Student: Which surface does this minibinder cover on its target, a DUF447 family protein from Halarchaeum?

The target sequence is MTEWPVSLRGVTESVVATEGPNDRWNVAALGLHAGDVVTAETWGRTRTRRNFERTGVGNVCFTRDPRFFVEAALAVCETDEPTFPEADARVRVDVTRREAAERDGTPWASWALEPTAVTVSEERVPLTNRGFAAVIEATVAASRLGVDAYDDAVLRRRLEHATAVARRCGGPAERDAIDRVHDLVERP

The 65-residue starting binder is MSFSEDSIYSPDGFELLKAMRAAKRLVRSGLPDELAKFDEDDLEDMLAVTGDPKVKELVREALRR

The predicted pose of the binder on its target:
């Protein structure tokens, strides 16, 4: 039995690499929902969803590099390899669809993720950096700007607050990451 | 359409939204012909999510080839 190399609770942010049809790997942010079985959700017929359906396999990466997370979450990313120097751990998972539906006109699916192989490259003393957490919050808010379902004024206030925390409490990596968030959503 | 405030906190949906942002960037940059480089599934997802009429029109043209 292969186990997750981290203790998951609530929702843990990750970066997933999935093999596409042309020997390229799609790289995307993926939230991991804790439970007896770890699950994830896809919204849309995204590359991650299509690759899960085709291959039944994913490579889940855990990172402490906020720049890597921002790129995976907000930019279209493909690579030649499913491995990343930015990842502290990589977990190969078998992926099984739990449920599929259409929610407000958007295809949605829930996936069960079962670990089959684990590579741990870095072990770190667990710390809380408010700047890193603020980059995550900024990324969530930024990702939703311009979507009719959401109130842009609320999102911009949240992005502004998270930006201030990231700059005040983050190190160079967090400041670079927050600058990249703004470049990706506010500067064409 | 309006979701509950709780949906604004969702940790999910990044990948759909980033594809839409990339397409809007191409349109704003005057490169709508580059939309043809997206897969048909990507373009259909964009139609489901975007509220921008100009982006919708150009995505529909790209789907028609």
């Amino acid at each position: 039995m292969t186990e997750w190399p981290v203790s998951l609770r609530g929702v843990t942010e990750s970066v997933v690499a999935t093999e596409g049809p042309n020997d390229r790997w799609n790289v995307a942010a993926l939230g991991l929902h804790a439970g007896d079985v770890v699950t994830a959700e896809t919204w849309g017929r995204t590359r991650t969803r299509r690759n899960f359906e085709r291959t039944g396999v994913g490579n889940v990466c855990f990172t402490r590099d906020p720049r890597f997370f921002v790129e995976a979450a907000l930019a279209v990313c493909e690579t030649d390899e499913p491995t990343f120097p930015e990842a502290d751990a990589r977990v190969r998972v078998d992926v099984t669809r739990r449920e599929a539906a259409e929610r407000d006109g958007t295809p949605w699916a829930s996936w069960a993720l079962e670990p089959t192989a684990v590579t741990v490259s870095e072990e770190r003393v667990p710390l809380t950096n408010r700047g890193f957490a603020a980059v995550i919050e900024a990324t969530v808010a930024a990702s939703r700007l311009g979507v009719d379902a959401y109130d842009d004024a609320v999102l911009r206030r949240r992005l502004e607050h998270a930006t201030a925390v990231a700059r005040r409490c983050g190190g160079p990596a967090e400041r670079d990451a927050i600058d990249r968030v703004h470049d990706l959503v506010e500067r064409p | 359409m309006s979701f509950s405030e709780d949906s604004i906190y969702s940790p999910d949906g990044f990948e759909l939204l980033k594809a839409m942002r990339a397409a809007k960037r191409l349109v704003r940059s005057g490169l709508p012909d580059e939309l043809a480089k997206f897969d048909e599934d990507d373009l259909e997802d964009m139609l489901a999510v975007t509220g921008d009429p100009k982006v919708k029109e150009l995505v529909r043209e790209a789907l028609r080839r």

Tutor: It covers a patch of helices, strands and loops. The binder's second helix lies against target F69, A73 and the stretch from T139 to V147, while acidic residues in and near its fourth helix face target R47 and R50. Every structure and effect on binding we discuss is computed, not measured. Each candidate makes replacements in the template, the best design so far.

Student: What does L31->R do?

Tutor: It is predicted to be helpful and enters the template. Neither side chain at this loop position holds a target contact. Binder R21 and R25 gain packing against target L74 and R187, but the cause is unclear.

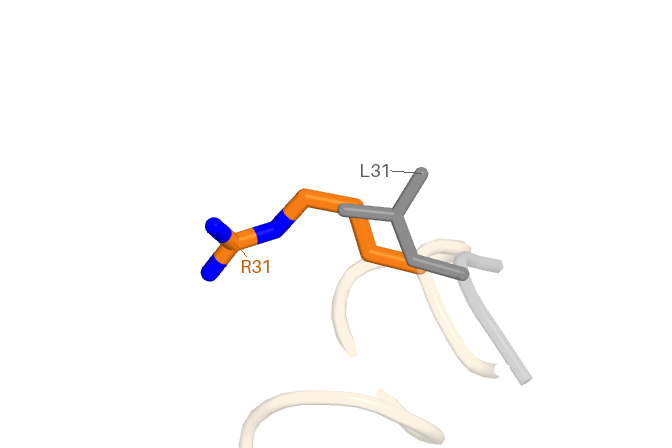
L31->R, with no target residue near enough to draw; close-ups show old side chains gray, new ones orange and target residues blue. Throughout, dashed lines are the polar contacts of just the one model drawn; a bond that most other predictions lack is treated as absent in the text.

Student: And F14->P/R21->F?

Tutor: Computed binding goes down, so the template stays. Binder F14 nestles among target A29, F69, A73, T139, V140 and S143, a pocket that proline only grazes. Binder F21 also loses arginine's hydrogen bonds to the target backbone. Either loss could matter.

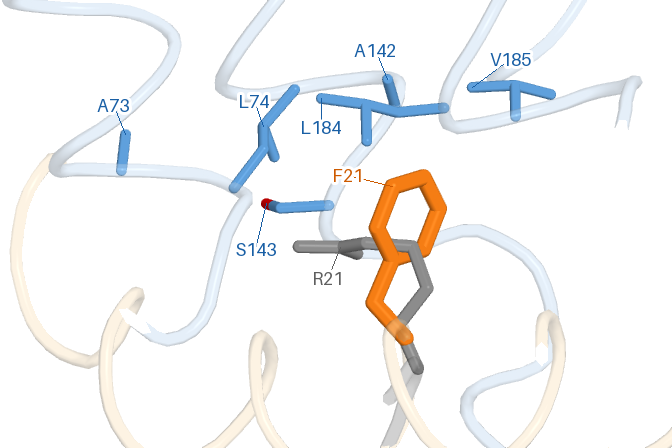
R21->F beside target L74, S143, L184 and V185.

Student: What about F14->V alone?

Tutor: It is predicted to be very harmful and is dropped. Of that pocket, valine keeps only target A73 and S143. It is hydrophobic but probably too short, and its branched shape suits helices poorly.

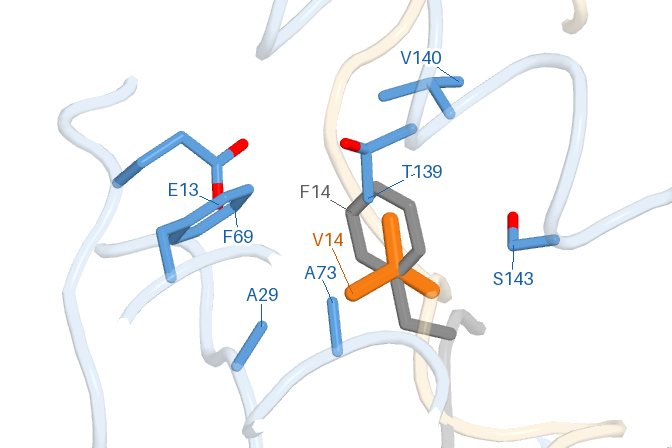
F14->V among target F69, A73, T139, V140 and S143.

Student: How does M1->S/L17->F fare?

Tutor: Computed binding goes up, and both replacements are kept. Binder F17 retains leucine's packing against target S143, R144 and V147 and adds Y150, while position 1 lets go of target T106. The larger ring plausibly fills the space better, though its effect is not isolated.

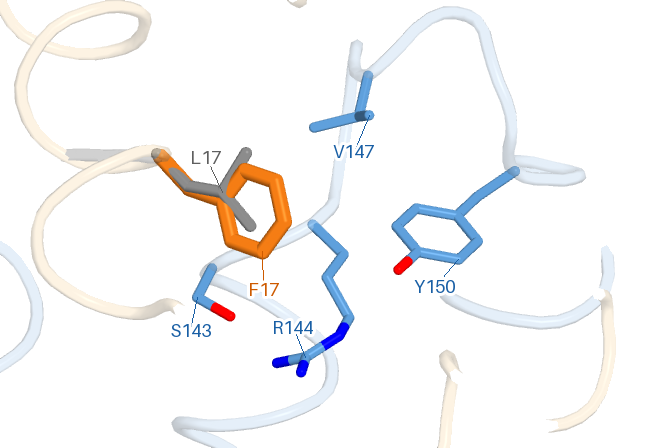
L17->F with target S143, R144, V147 and Y150.

Student: What happens with F3->D/E15->S?

Tutor: Computed binding goes down sharply, and the candidate is discarded. It cannot be placed reliably on the target, so only the old contacts offer clues. Binder F3 rests against target W43, A149 and Y150, and binder E15 hydrogen-bonds to target N26, T46 and T48. The shorter replacements may fill neither role.

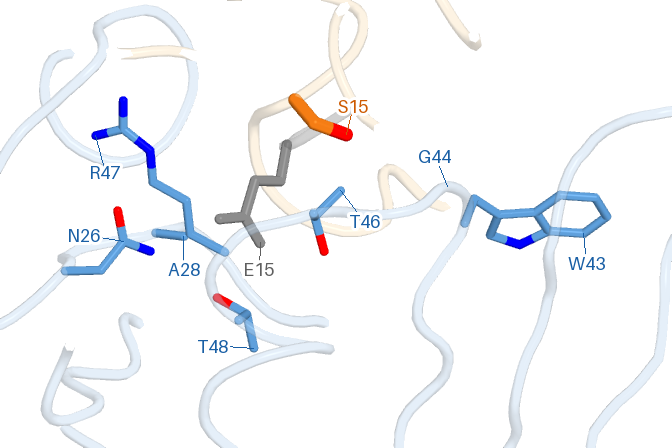
E15->S, laid onto the template's pose, near target N26, T46 and T48.

Student: And D42->Y/T50->N?

Tutor: This pair is predicted to be harmful and is left out. Binder position 42 trades salt bridges with target R47 and R50 for packing against T46, while position 50 remains marginal. Losing an acid beside two arginines is the likelier cost.

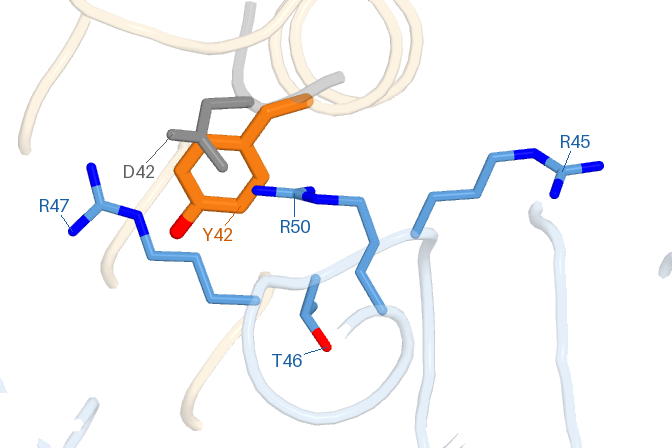
D42->Y near target T46, R47 and R50.

Student: What does F17->K do?

Tutor: Computed binding goes far down, so F17 stays. No dependable bound arrangement emerges. Lysine presumably puts a charge where target V147 and Y150 favor a nonpolar partner such as leucine or phenylalanine.

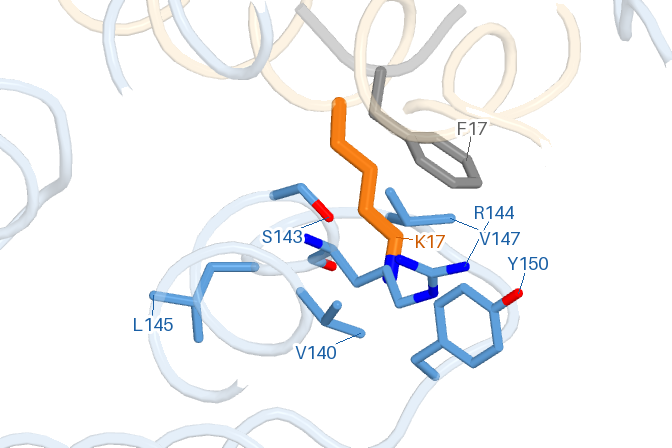
F17->K, laid onto the template's pose, near target R144, V147 and Y150.

Student: How about P11->N/T50->Y?

Tutor: It is predicted to be harmful, and the template stands. Binder position 11 swaps packing against target V11 for a hydrogen bond to E13, and binder Y50 meets target G146. However, binder F17 loses target Y150, so the new contacts may not repay the lost packing.

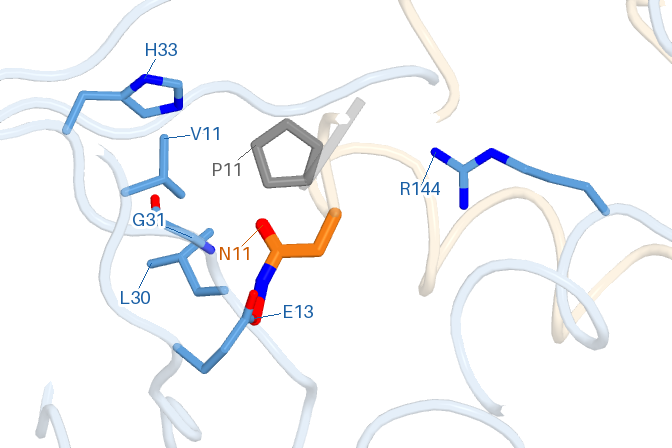
P11->N beside target V11 and E13.

Student: And F14->R/K24->M?

Tutor: Computed binding goes up, making this the template. Binder R14 still lies against target T139, V140 and S143, and adds a salt bridge to E13 and a hydrogen bond to T139. Binder position 24 loses its salt bridge to target E186. Arginine seems to offer the reach that valine and proline lack, plus a matched charge, though the two replacements are not separated.

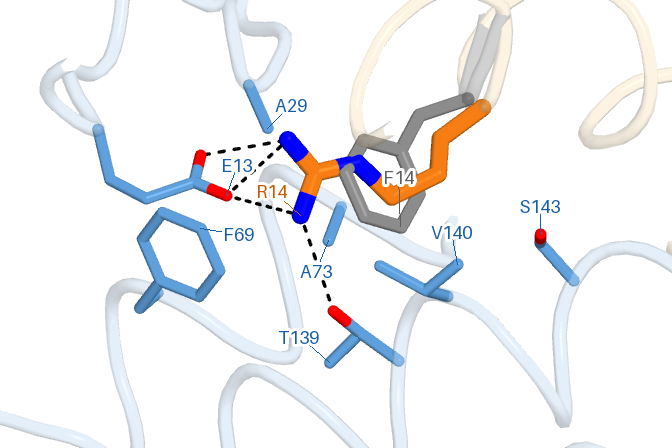
F14->R among target E13, T139, V140 and S143.

Student: What comes of R21->K/D42->E?

Tutor: The pair is predicted to be harmless but brings no gain, so it is not adopted. Both charges are conserved. Binder K21 keeps a hydrogen bond to the backbone of target L145, and binder E42 still pairs with target R47. New salt bridges from binder D41 and E44 to target R45 may offset the bonds lost.

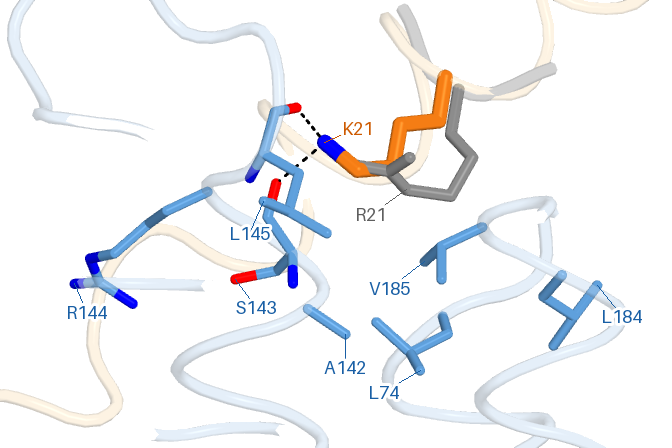
R21->K near target S143, L145 and V185.

Student: What about G13->H?

Tutor: That replacement is predicted to be helpful and is carried forward. Glycine hardly reaches target W43, whereas histidine rests against it. Binder R14 and F17 also pick up target F69 and Y150, respectively, although some other contacts go. Histidine probably fills a gap, and replacing flexible glycine may steady the helix.

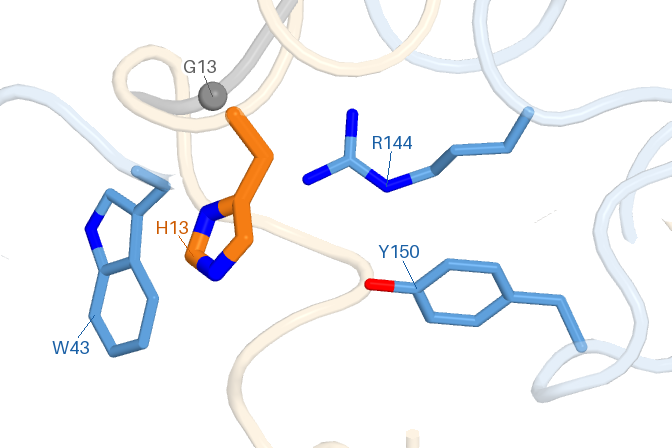
G13->H with target W43, R144 and Y150.

Student: And R28->N/V49->A?

Tutor: Computed binding goes down steeply, and neither is kept. Binder position 28 largely withdraws from target R187 and P188, and position 49, in the fourth helix, loses its backbone hydrogen bond with target D148. Alanine has the same backbone groups, so that loss suggests a local shift.

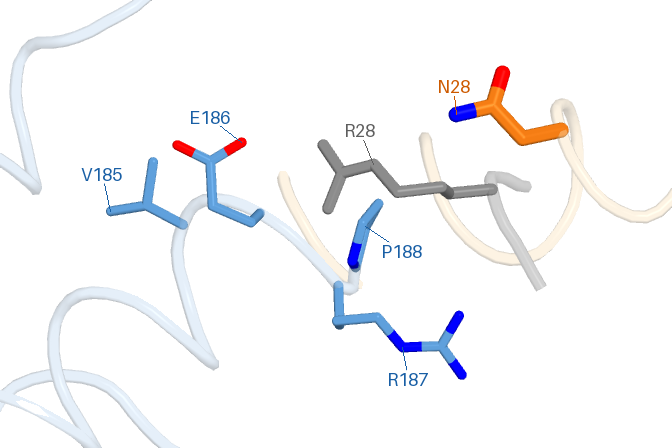
R28->N beside target R187 and P188.

Student: How does F38->D/D39->T turn out?

Tutor: It is predicted to be very harmful and is set aside. In this binder loop, D38 gains a salt bridge to target R50 as position 39 loses one, but it also sits near the like charge of target E78. Repulsion may contribute, as may losing a ring that could support the binder's fold.

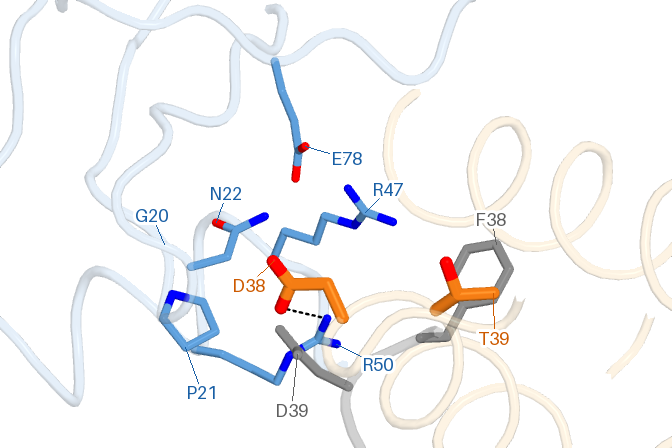
F38->D/D39->T, with the old binder laid onto the new pose, near target R47, R50 and E78.

Student: What about I8->L/R28->N?

Tutor: Computed binding is about level, so the template remains. Binder L8, in the first helix, keeps target Y150 and the backbone hydrogen bond to R158, while binder N28 touches target P188. Tolerance of R28->N here points toward V49->A as the earlier problem, without proving it.

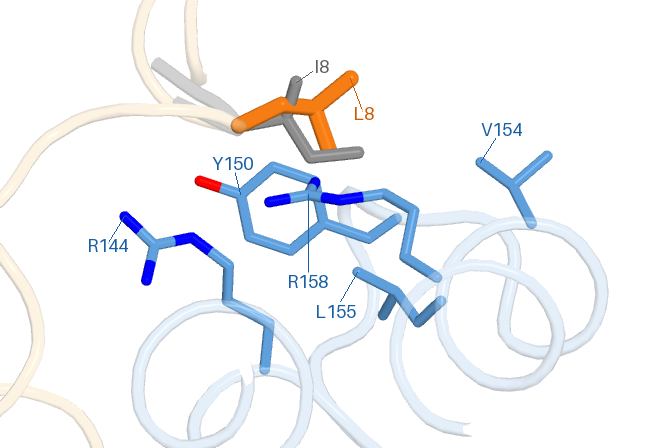
I8->L near target Y150, L155 and R158.

Student: And F17->Y/R28->K?

Tutor: This candidate is predicted to be harmless, with no advance on the template, which stays. Tyrosine preserves the ring's packing and adds a hydrogen bond to target Y150, while lysine leaves target R187 and P188 to pair with E186. New polar bonds may only repay the cost of shedding water.

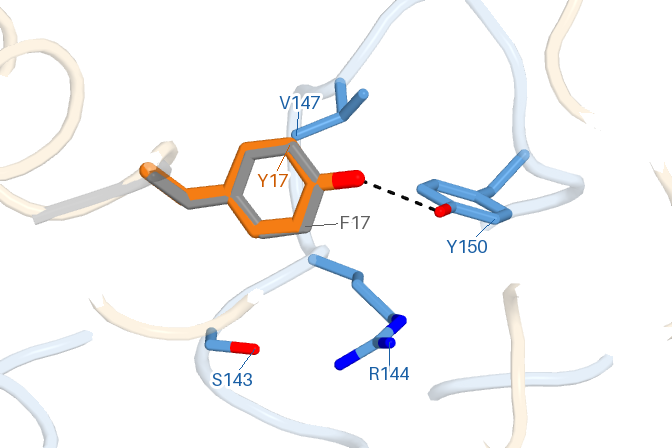
F17->Y with target S143, R144, V147 and Y150.

Student: What does S10->V/L16->Y do?

Tutor: Computed binding goes down a long way, and both are rejected. Binder V10 reaches target W43, and binder Y16 spreads over target W43, G44 and T106. Yet binder S4 loses target D104, and binder I8 loses target Y150 and R158. Crowding around the tryptophan may displace the binder's opening segment.

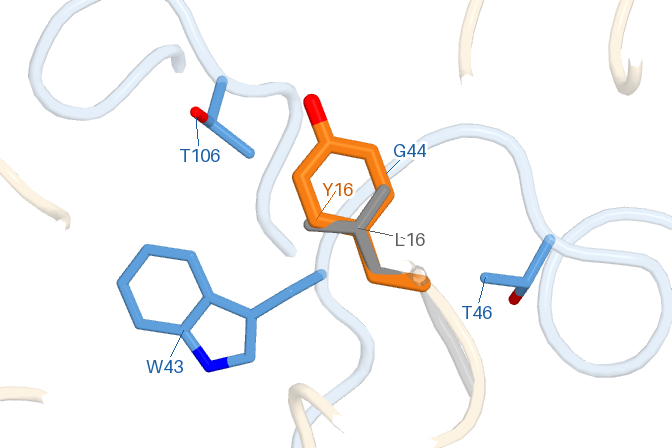
L16->Y beside target W43, G44 and T106.

Student: Which design comes out best, and what does this target want?

Tutor: The best carries M1->S/G13->H/F14->R/L17->F/K24->M/L31->R. Its computed binding is far above the start's, and its interface is confidently predicted.

Its sequence is SSFSEDSIYSPDHRELFKAMRAAMRLVRSGRPDELAKFDEDDLEDMLAVTGDPKVKELVREALRR

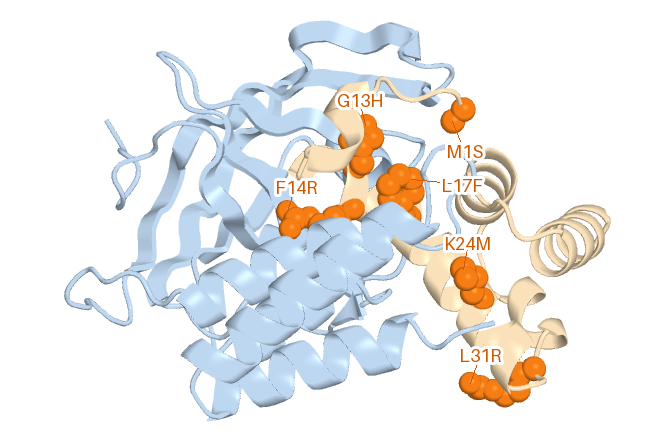
The final complex, with the target pale blue, the binder pale orange and changed side chains as orange spheres.

The predictions favor an interface carried by the binder's second helix. That means histidine at 13 against target W43, a long side chain at 14 that can pack and reach target E13, and an aromatic ring at 17 beside target V147 and Y150. Binder E15, K18 and R21 supply hydrogen bonds, many to the target backbone. On the flanks, the predictions favor nonpolar side chains at binder 3 and 8, and acids at 39, 41 and 42 facing target R47 and R50.

They disfavor a short side chain at binder 14 and lysine at 17. Paired replacements also warn, less certainly, against shortening binder F3, E15 or V49, replacing F38 or removing the nearby acidic charges, and adding bulk at binder 10 and 16.